Student: The target is the chromosomal replication initiator DnaA C-terminal domain-containing protein from a marine sediment metagenome, and the binder is a nanobody. Residues are numbered sequentially along each chain.

Target: MTTSWIAIRPQLVLKNVAEYYGFTMAVLCSRVKYKEIVRARDAFVWLARERKSMSWPSIGRVLNKHHTTCMAAHHRAQKLIQTDPLFSQEILFIEALLEAPPAYYTAIAIH

Starting nanobody: EVQLVESGGGLVQPGGSLRLSCTTSTSGLTLNREGWYRQAPGKQRELVASIFTNGVALYADSMKGRFTISRDNARNTVFLEMNNLTTEDTAVYYCNAVFQDPYGIGSQYWGQGTQVTVSS

The predicted pose of the binder on its target:
């Protein structure tokens, strides 16, 4: 199966980010500012911006946040990628999950 | 309450194999994913492998082809099979599980860690 990030629906990206971190999509779209939820939102915004080339307002509509909040989330994600190796691995795992064909769910190596 | 009980660490020679086990128990929470992390002396903790309830397994690039994560659903046990071990695999290995409460809030839970030492 060929994966084009542009063709991946934004809601599917949000769903897989939520599932990776152990939240529902509703929780990620809520006003809760718990540290781990903020980290999940930061990961979503980074993927939506960097892999799907979504505009800030479009990201905001999916996440139920103002576009300026999304810009701040992206800035935090950029810093986390540079300073937190676990965050970088989390992004890679979420990318691999979204890129994996459904028929190959039993084991996927990340390269 | 969530409990994670690890076993299987130890001393092994280079080229050898080990199988780590982690049994989880919980009440009132839903398992989302499990995984293994490791931390070598002087290094930051790194993710080794994750397994999701739908059977998808993901591996860090450096473990490709040598490590296998699997789950025995009947026993609530996750395994890490480690083959062709080298001295660079020496670390404390931690079991990790993510459980979601009925409100959709997930929390991570950690084992105490088990030492793996690869040395001749």
């Amino acid at each position: 199966m060929t994966t084009s990030w542009i063709a991946i629906r934004p809601q599917l990206v949000l769903k897989n980010v939520a599932e990776y971190y152990g939240f529902t999509m509703a929780v990620l779209c809520s006003r809760v500012k718990y540290k781990e939820i903020v980290r999940a939102r930061d990961a979503f915004v980074w993927l939506a911006r960097e892999r799907k080339s979504m505009s800030w307002p479009s990201i905001g509509r999916v996440l139920n946040k103002h576009h300026t909040t999304c810009m701040a989330a992206h800035h935090r994600a950029q810093k986390l990628i540079q300073t937190d190796p676990l965050f970088s691995q989390e992004i890679l795992f979420i990318e691999a999950l979204l890129e994996a064909p459904p028929a190959y769910y039993t084991a996927i190596a990340i390269h | 309450e969530v409990q994670l009980v690890e076993s299987g660490g130890g001393l092994v020679q280079p080229g050898g194999s080990l199988r780590l086990s982690c049994t989880t128990s919980t009440s009132g929470l839903t398992l989302n994913r499990e995984g293994w992390y490791r931390q070598a002396p002087g290094k930051q903790r790194e993710l080794v492998a994750s397994i999701f309830t739908n059977g998808v397994a993901l591996y860090a690039d450096s473990m490709k082809g040598r490590f296998t994560i699997s789950r025995d659903n009947a026993r609530n046990t996750v395994f890490l099979e480690m083959n062709n071990l080298t001295t660079e695999d020496t670390a404390v290995y931690y079991c990790n599980a993510v459980f979601q409460d009925p409100y959709g809030i997930g929390s991570q839970y950690w084992g105490q860690g088990t030492q793996v030492t690869v040395s001749s």

Tutor: The structures and the effect of every swap are computed, read from how a structure prediction model judges the interface, and none of it is measured.

Student: Trial 1 puts histidine in place of Arg33, in CDR1, and aspartate in place of Gly104, in CDR3. How does the pair do?

Tutor: It is computed to be strongly unfavorable, so the starting design stays the incumbent. Arg33's side chain hydrogen-bonds to the backbone of the target's Tyr20 and lies against that residue, while Gly104 pairs backbone to backbone with the target's Thr24. With both swaps, the model no longer settles on a way for the chains to fit. Aspartate probably adds unwelcome bulk and charge where glycine has no side chain, but the trial can't separate the two swaps.

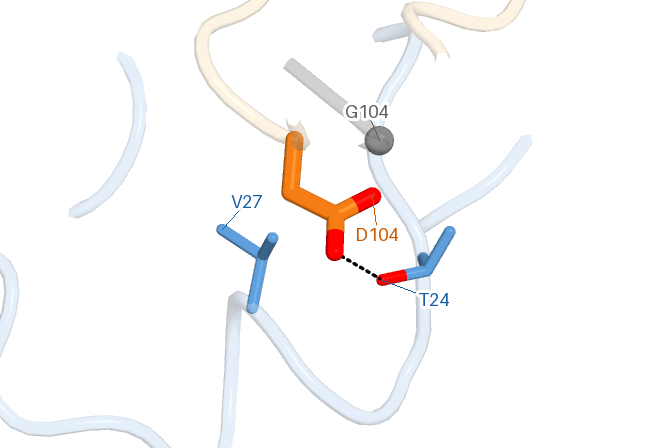
Aspartate in place of Gly104, with the old side chain in gray, the new one in orange and the target's Thr24 and Val27 in blue. Here and below, any dashes link polar atoms that lie close in one sampled model; some don't hold up in repeat predictions, and the text doesn't count them.

Student: In trial 2, tyrosine goes in place of Arg33 and also in place of Phe52, in CDR2.

Tutor: That pair is predicted to bind much worse, and the incumbent is unchanged. Phe52 sits against the target's Tyr20 and Leu97, and Arg33 holds Tyr20 as before; the variant yields no dependable arrangement. Tyrosine lacks arginine's positive charge and reach, and at 52 it brings a polar hydroxyl to a greasy contact. Either could matter.

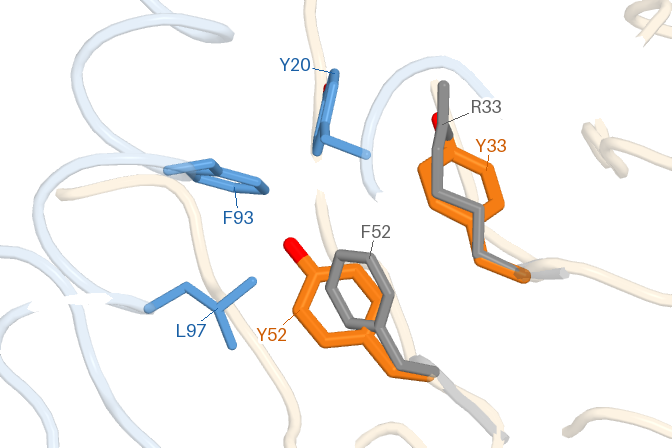
Tyrosine in place of Arg33 and Phe52, laid onto the earlier design's pose, with the target's Tyr20, Phe93 and Leu97.

Student: Trial 3 stays in CDR3, with arginine in place of Gln100 and phenylalanine in place of Tyr103.

Tutor: This one comes out ahead in the prediction and becomes the incumbent. Gln100's side chain hydrogen-bonds to the backbone of the target's Gly22; Arg100 reaches the backbone of both Gly22 and Phe23. Residue 103 only grazes the target's Val27 either way, and Asn32 gains a hydrogen bond to Glu19's side chain. Arginine's longer, charged side chain is the likelier source of the gain, though Phe103 was never tried alone.

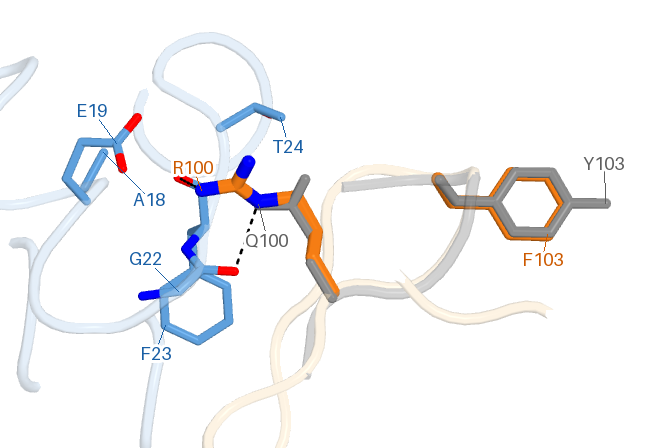
Arginine in place of Gln100 and phenylalanine in place of Tyr103, with the target's Ala18, Glu19, Gly22, Phe23 and Thr24.

Student: For trial 4, histidine takes the place of Asn32, in CDR1, and leucine the place of Ile105, in CDR3.

Tutor: The model makes it far less likely to bind, and the incumbent holds. Asn32 hydrogen-bonds to the target's Glu19, through both backbone and side chain, and rests on Gly22; Ile105 nestles against Phe23 and Val27. No trustworthy pose survives the double swap. Leucine is as greasy as isoleucine, so if that swap contributes, shape is the likelier reason.

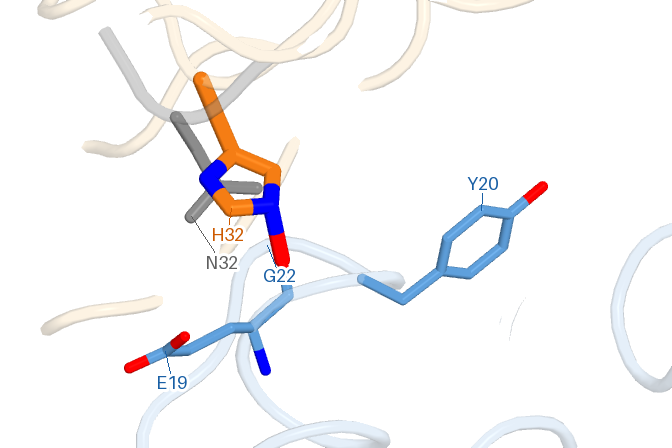
Histidine in place of Asn32, with the target's Glu19, Tyr20 and Gly22.

Student: Trial 5 is a single swap in CDR2: proline in place of Ala57.

Tutor: It is expected to hurt, so the incumbent stays. Neither alanine nor proline keeps a lasting contact with the target, and neighboring Val56 even picks up the target's Tyr104. The contacts therefore don't account for the loss; proline's rigidity may disturb the loop.

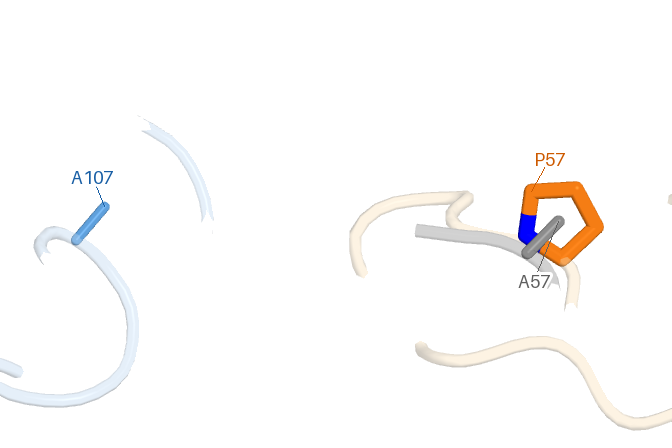
Proline in place of Ala57, with the target's Ala107.

Student: Trial 6 returns to CDR1, with glutamine in place of Asn32 and nothing else changed.

Tutor: It comes out behind in the prediction, and the incumbent remains. Glutamine still rests on the target's Gly22 but loses both hydrogen bonds to Glu19. The two side chains carry the same amide group, so the extra length probably puts it in the wrong place.

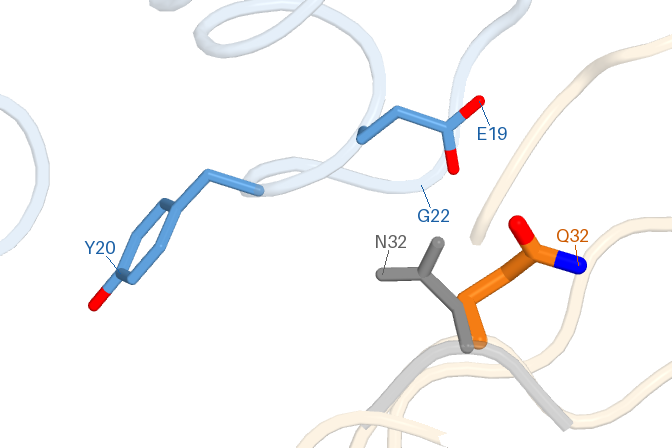
Glutamine in place of Asn32, with the target's Glu19, Tyr20 and Gly22.

Student: Trial 7 makes two swaps in CDR2: serine in place of Val56 and leucine in place of Tyr59.

Tutor: The pair is computed to be neutral, which isn't enough to replace the incumbent. Val56 gives up its packing against the target's Leu97, and serine finds nothing lasting instead. Residue 59 touches Phe93 only lightly before and after, losing a faint contact with Ala109. These contacts look peripheral, although one swap could be masking the other.

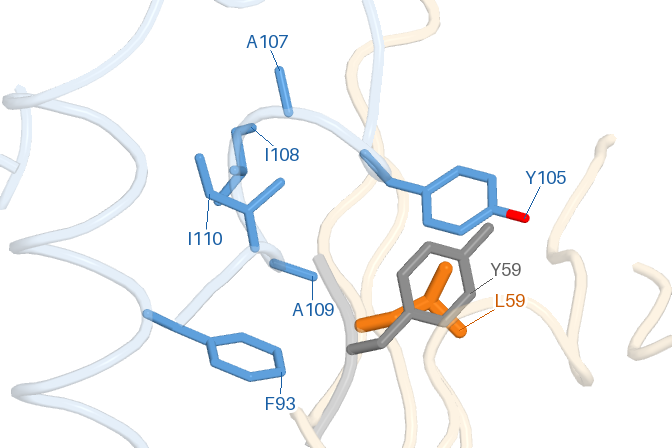
Leucine in place of Tyr59, with the target's Phe93, Tyr105, Ala107, Ile108, Ala109 and Ile110.

Student: In trial 8, arginine goes in place of Ala57 and alanine in place of Leu58, next door in CDR2.

Tutor: The model sees no real difference, and the incumbent stays. Leu58 covers the target's Phe93, Ala96 and Leu97; the smaller alanine keeps only Phe93. Arg57 makes no steady contact, while Val56 now meets the target's Ala100. That new contact may offset some of the lost greasy surface, but the pair can't show what each swap does alone.

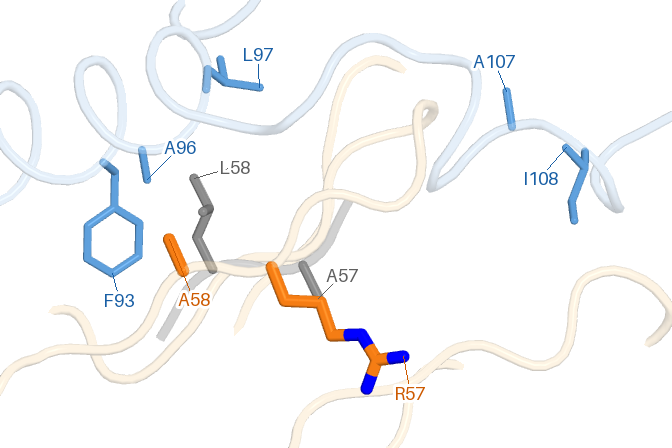
Arginine in place of Ala57 and alanine in place of Leu58, with the target's Phe93, Ala96, Leu97, Ala107 and Ile108.

Student: Trial 9 places aspartate in place of Tyr59.

Tutor: It is predicted to bind worse, leaving the incumbent in place. Aspartate still skims the target's Phe93 but loses Ala109. There are gains nearby, as Ala57's backbone hydrogen-bonds to the target's Tyr104 and Ala60 packs against Phe93, yet they don't rescue it. Since leucine at 59 was tolerated alongside Ser56, the negative charge beside greasy residues is a likelier problem than the missing ring.

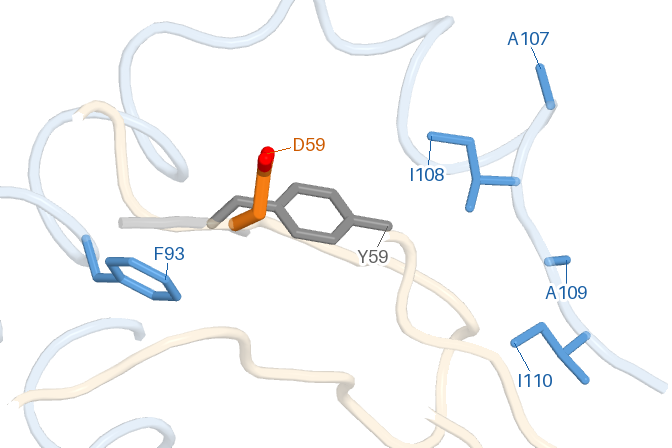
Aspartate in place of Tyr59, with the target's Phe93, Ala107, Ile108, Ala109 and Ile110.

Student: Trial 10 goes back to position 57, with tyrosine in place of Ala57.

Tutor: This swap is expected to hurt badly, and the incumbent is kept. Ala57 has no steady contact to lose, but with tyrosine the model can't place the nanobody reliably. A bulky, stiff ring probably crowds this spot, whereas the flexible Arg57 was accepted together with Ala58.

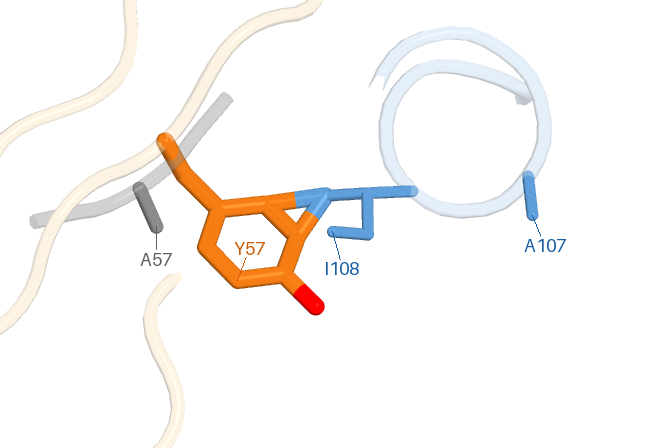
Tyrosine in place of Ala57, with the target's Ala107 and Ile108.

Student: Trial 11 tests CDR3 with leucine in place of Gly104, alone.

Tutor: It falls far behind in the prediction, so the incumbent stands. Gly104's backbone pairing with the target's Thr24 can't be counted on once the pose is lost. Leucine is uncharged, so bulk alone seems enough to cause trouble here.

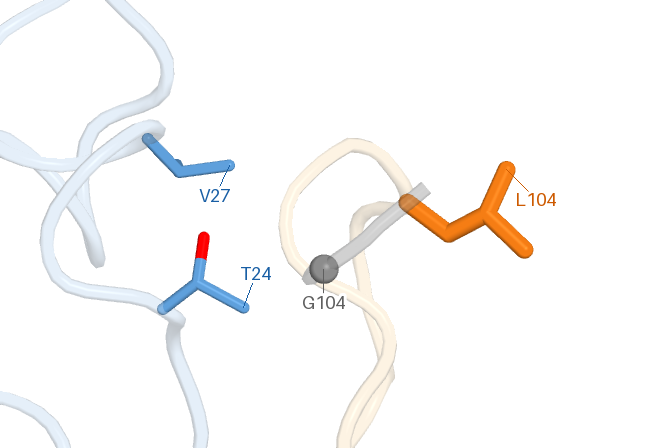
Leucine in place of Gly104, laid onto the earlier design's pose, with the target's Thr24 and Val27.

Student: Trial 12 is isoleucine in place of Leu58.

Tutor: It is computed to be highly unfavorable, and the incumbent doesn't change. Leu58 packs on the target's Phe93, Ala96 and Leu97, and the isoleucine version has no reliable pose. The two side chains are equally greasy and equal in size, so the different branching is the probable culprit. Alanine, tolerated here beside Arg57, is smaller and unbranched.

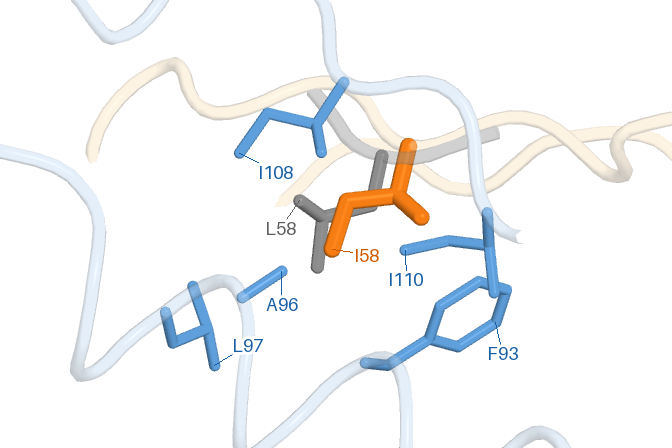
Isoleucine in place of Leu58, with the target's Phe93, Ala96, Leu97, Ile108 and Ile110.

Student: Trial 13 has tyrosine in place of Asn32 and phenylalanine in place of Ile105.

Tutor: Binding is predicted to be much worse, and the incumbent survives. Asn32's hydrogen bonds to the target's Glu19 and Ile105's packing on Phe23 and Val27 are both put at risk, and no convincing complex emerges. Two large rings may be too much for these places, but the blame can't be divided.

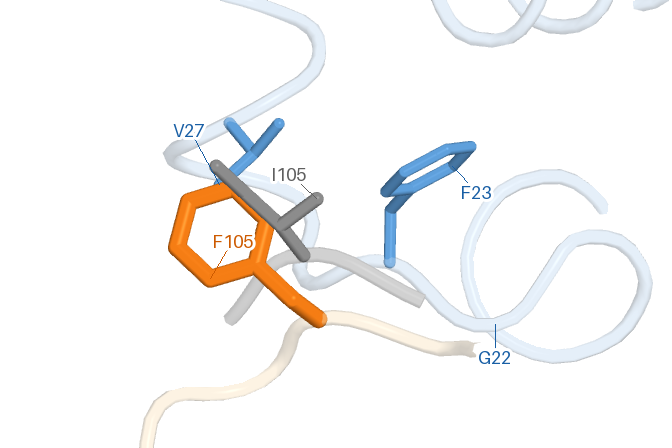
Phenylalanine in place of Ile105, with the target's Gly22, Phe23 and Val27.

Student: Trial 14 combines isoleucine in place of Asn32 with lysine in place of Arg100.

Tutor: The model rates this far less likely to bind, so the incumbent stays. Isoleucine's side chain can't hydrogen-bond to the target's Glu19. Lysine keeps the positive charge but has fewer hydrogen-bonding groups than Arg100 uses on the backbone of Gly22 and Phe23. Again the pose is lost, and the shares are unknown.

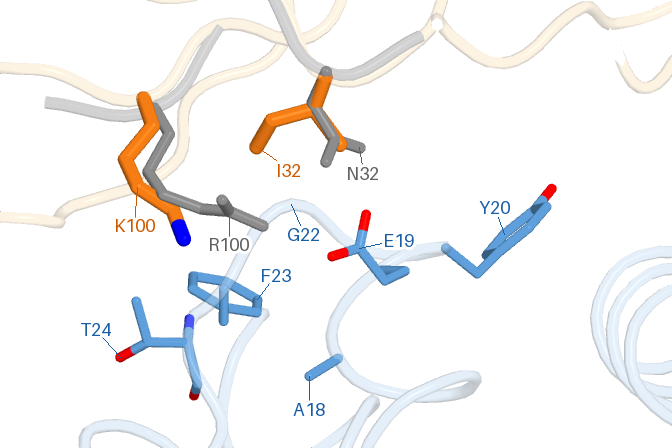
Isoleucine in place of Asn32 and lysine in place of Arg100, laid onto the earlier design's pose, with the target's Ala18, Glu19, Tyr20, Gly22, Phe23 and Thr24.

Student: Trial 15 has glutamine in place of Asn32 again, now with phenylalanine in place of Ser107, in CDR3.

Tutor: The pair is predicted to bind better and becomes the incumbent. Gln32 now only grazes the target's Glu19 and Gly22. Phe107 lightly meets Tyr34, where serine had no steady contact, and Arg100 adds packing on Thr24. There are costs: Ile105 loses Phe23, and Gly106 loses its backbone bond to Gly22. Glutamine alone was unfavorable against this same incumbent, so the gain depends on Phe107, by itself or in combination. Its added greasy, aromatic surface may help.

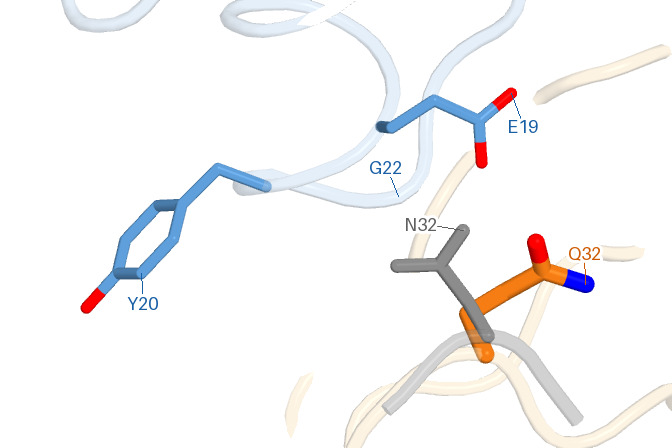
Glutamine in place of Asn32, with the target's Glu19, Tyr20 and Gly22.

Student: Trial 16 is glutamine in place of Glu34, in CDR1.

Tutor: It is computed to be favorable, and it takes over as the incumbent. Neither side chain has a steady contact with the target, so the contacts don't explain the gain. The swap does remove a negative charge, which may be what counts.

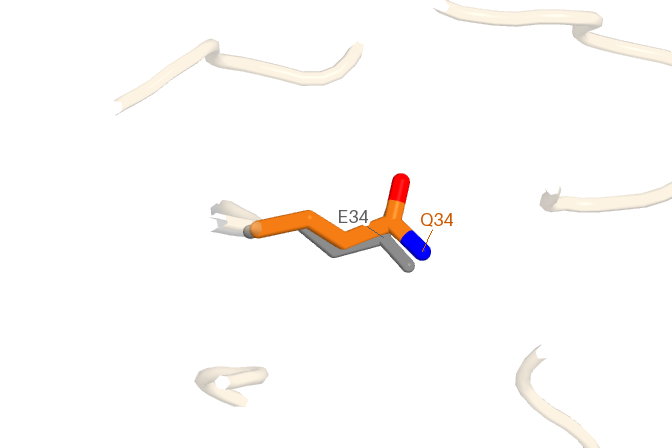
Glutamine in place of Glu34, with no target residue close enough to be drawn.

Student: Trial 17 tries tryptophan in place of Phe103.

Tutor: It is expected to hurt severely, and the incumbent stays. Phe103 merely brushes the target's Val27, so little direct contact is at stake, yet the pose becomes unreliable. Tryptophan's larger ring system may not fit in this part of CDR3.

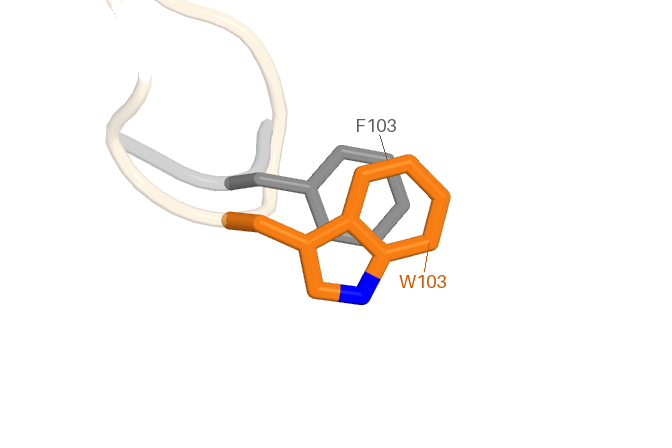
Tryptophan in place of Phe103, with no target residue close enough to be drawn.

Student: Trial 18 pairs aspartate in place of Phe52 with serine in place of Gly104.

Tutor: It drops far behind in the prediction, and the incumbent is retained. Phe52 packs on the target's Tyr20 and Leu97, where a charged aspartate is a poor substitute; Gly104 pairs with Thr24's backbone. No dependable pose remains, and serine's share can't be isolated.

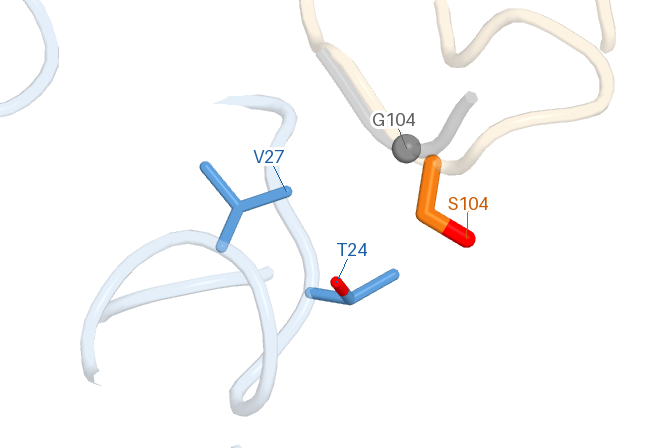
Serine in place of Gly104, with the target's Thr24 and Val27.

Student: Which design is best overall, then?

Tutor: The one from trial 16, predicted to bind far better than the start. It carries Gln32, Gln34, Arg100, Phe103 and Phe107.

Final nanobody: EVQLVESGGGLVQPGGSLRLSCTTSTSGLTLQRQGWYRQAPGKQRELVASIFTNGVALYADSMKGRFTISRDNARNTVFLEMNNLTTEDTAVYYCNAVFRDPFGIGFQYWGQGTQVTVSS

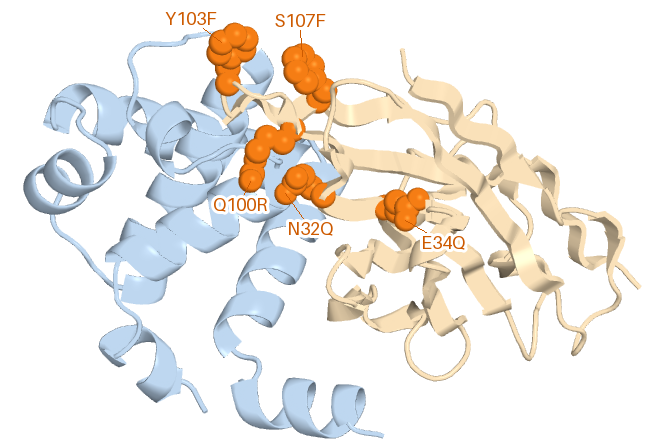
The whole final complex, with the target in pale blue, the nanobody in pale orange and the side chains that differ from the start as orange spheres.

Student: What does this target want from a binder?

Tutor: The predictions favor a greasy patch flanked by side chains that hydrogen-bond to the target's backbone. In CDR2, Phe52 and Leu58 cover the target's Tyr20, Phe93 and Leu97, with framework Leu47 alongside. Keep 52 aromatic and free of charge or added polarity, though it was only tested in pairs. At 58, avoid isoleucine; alanine passed, but only beside Arg57.

Arginine suits 33 and 100, where it reaches the backbone of Tyr20 and of Gly22 and Phe23. Replacements at both were tested only in company. Keep glycine at 104, since leucine alone is predicted to be ruinous, and keep Ile105 against Val27, with the caution that its swaps were always paired.

Away from the main contacts, avoid proline or tyrosine at 57, aspartate at 59 and tryptophan at 103. Position 32 depends on context: asparagine is favored over glutamine until Phe107 is present. Glutamine at 34 is favored too, for reasons the contacts leave open.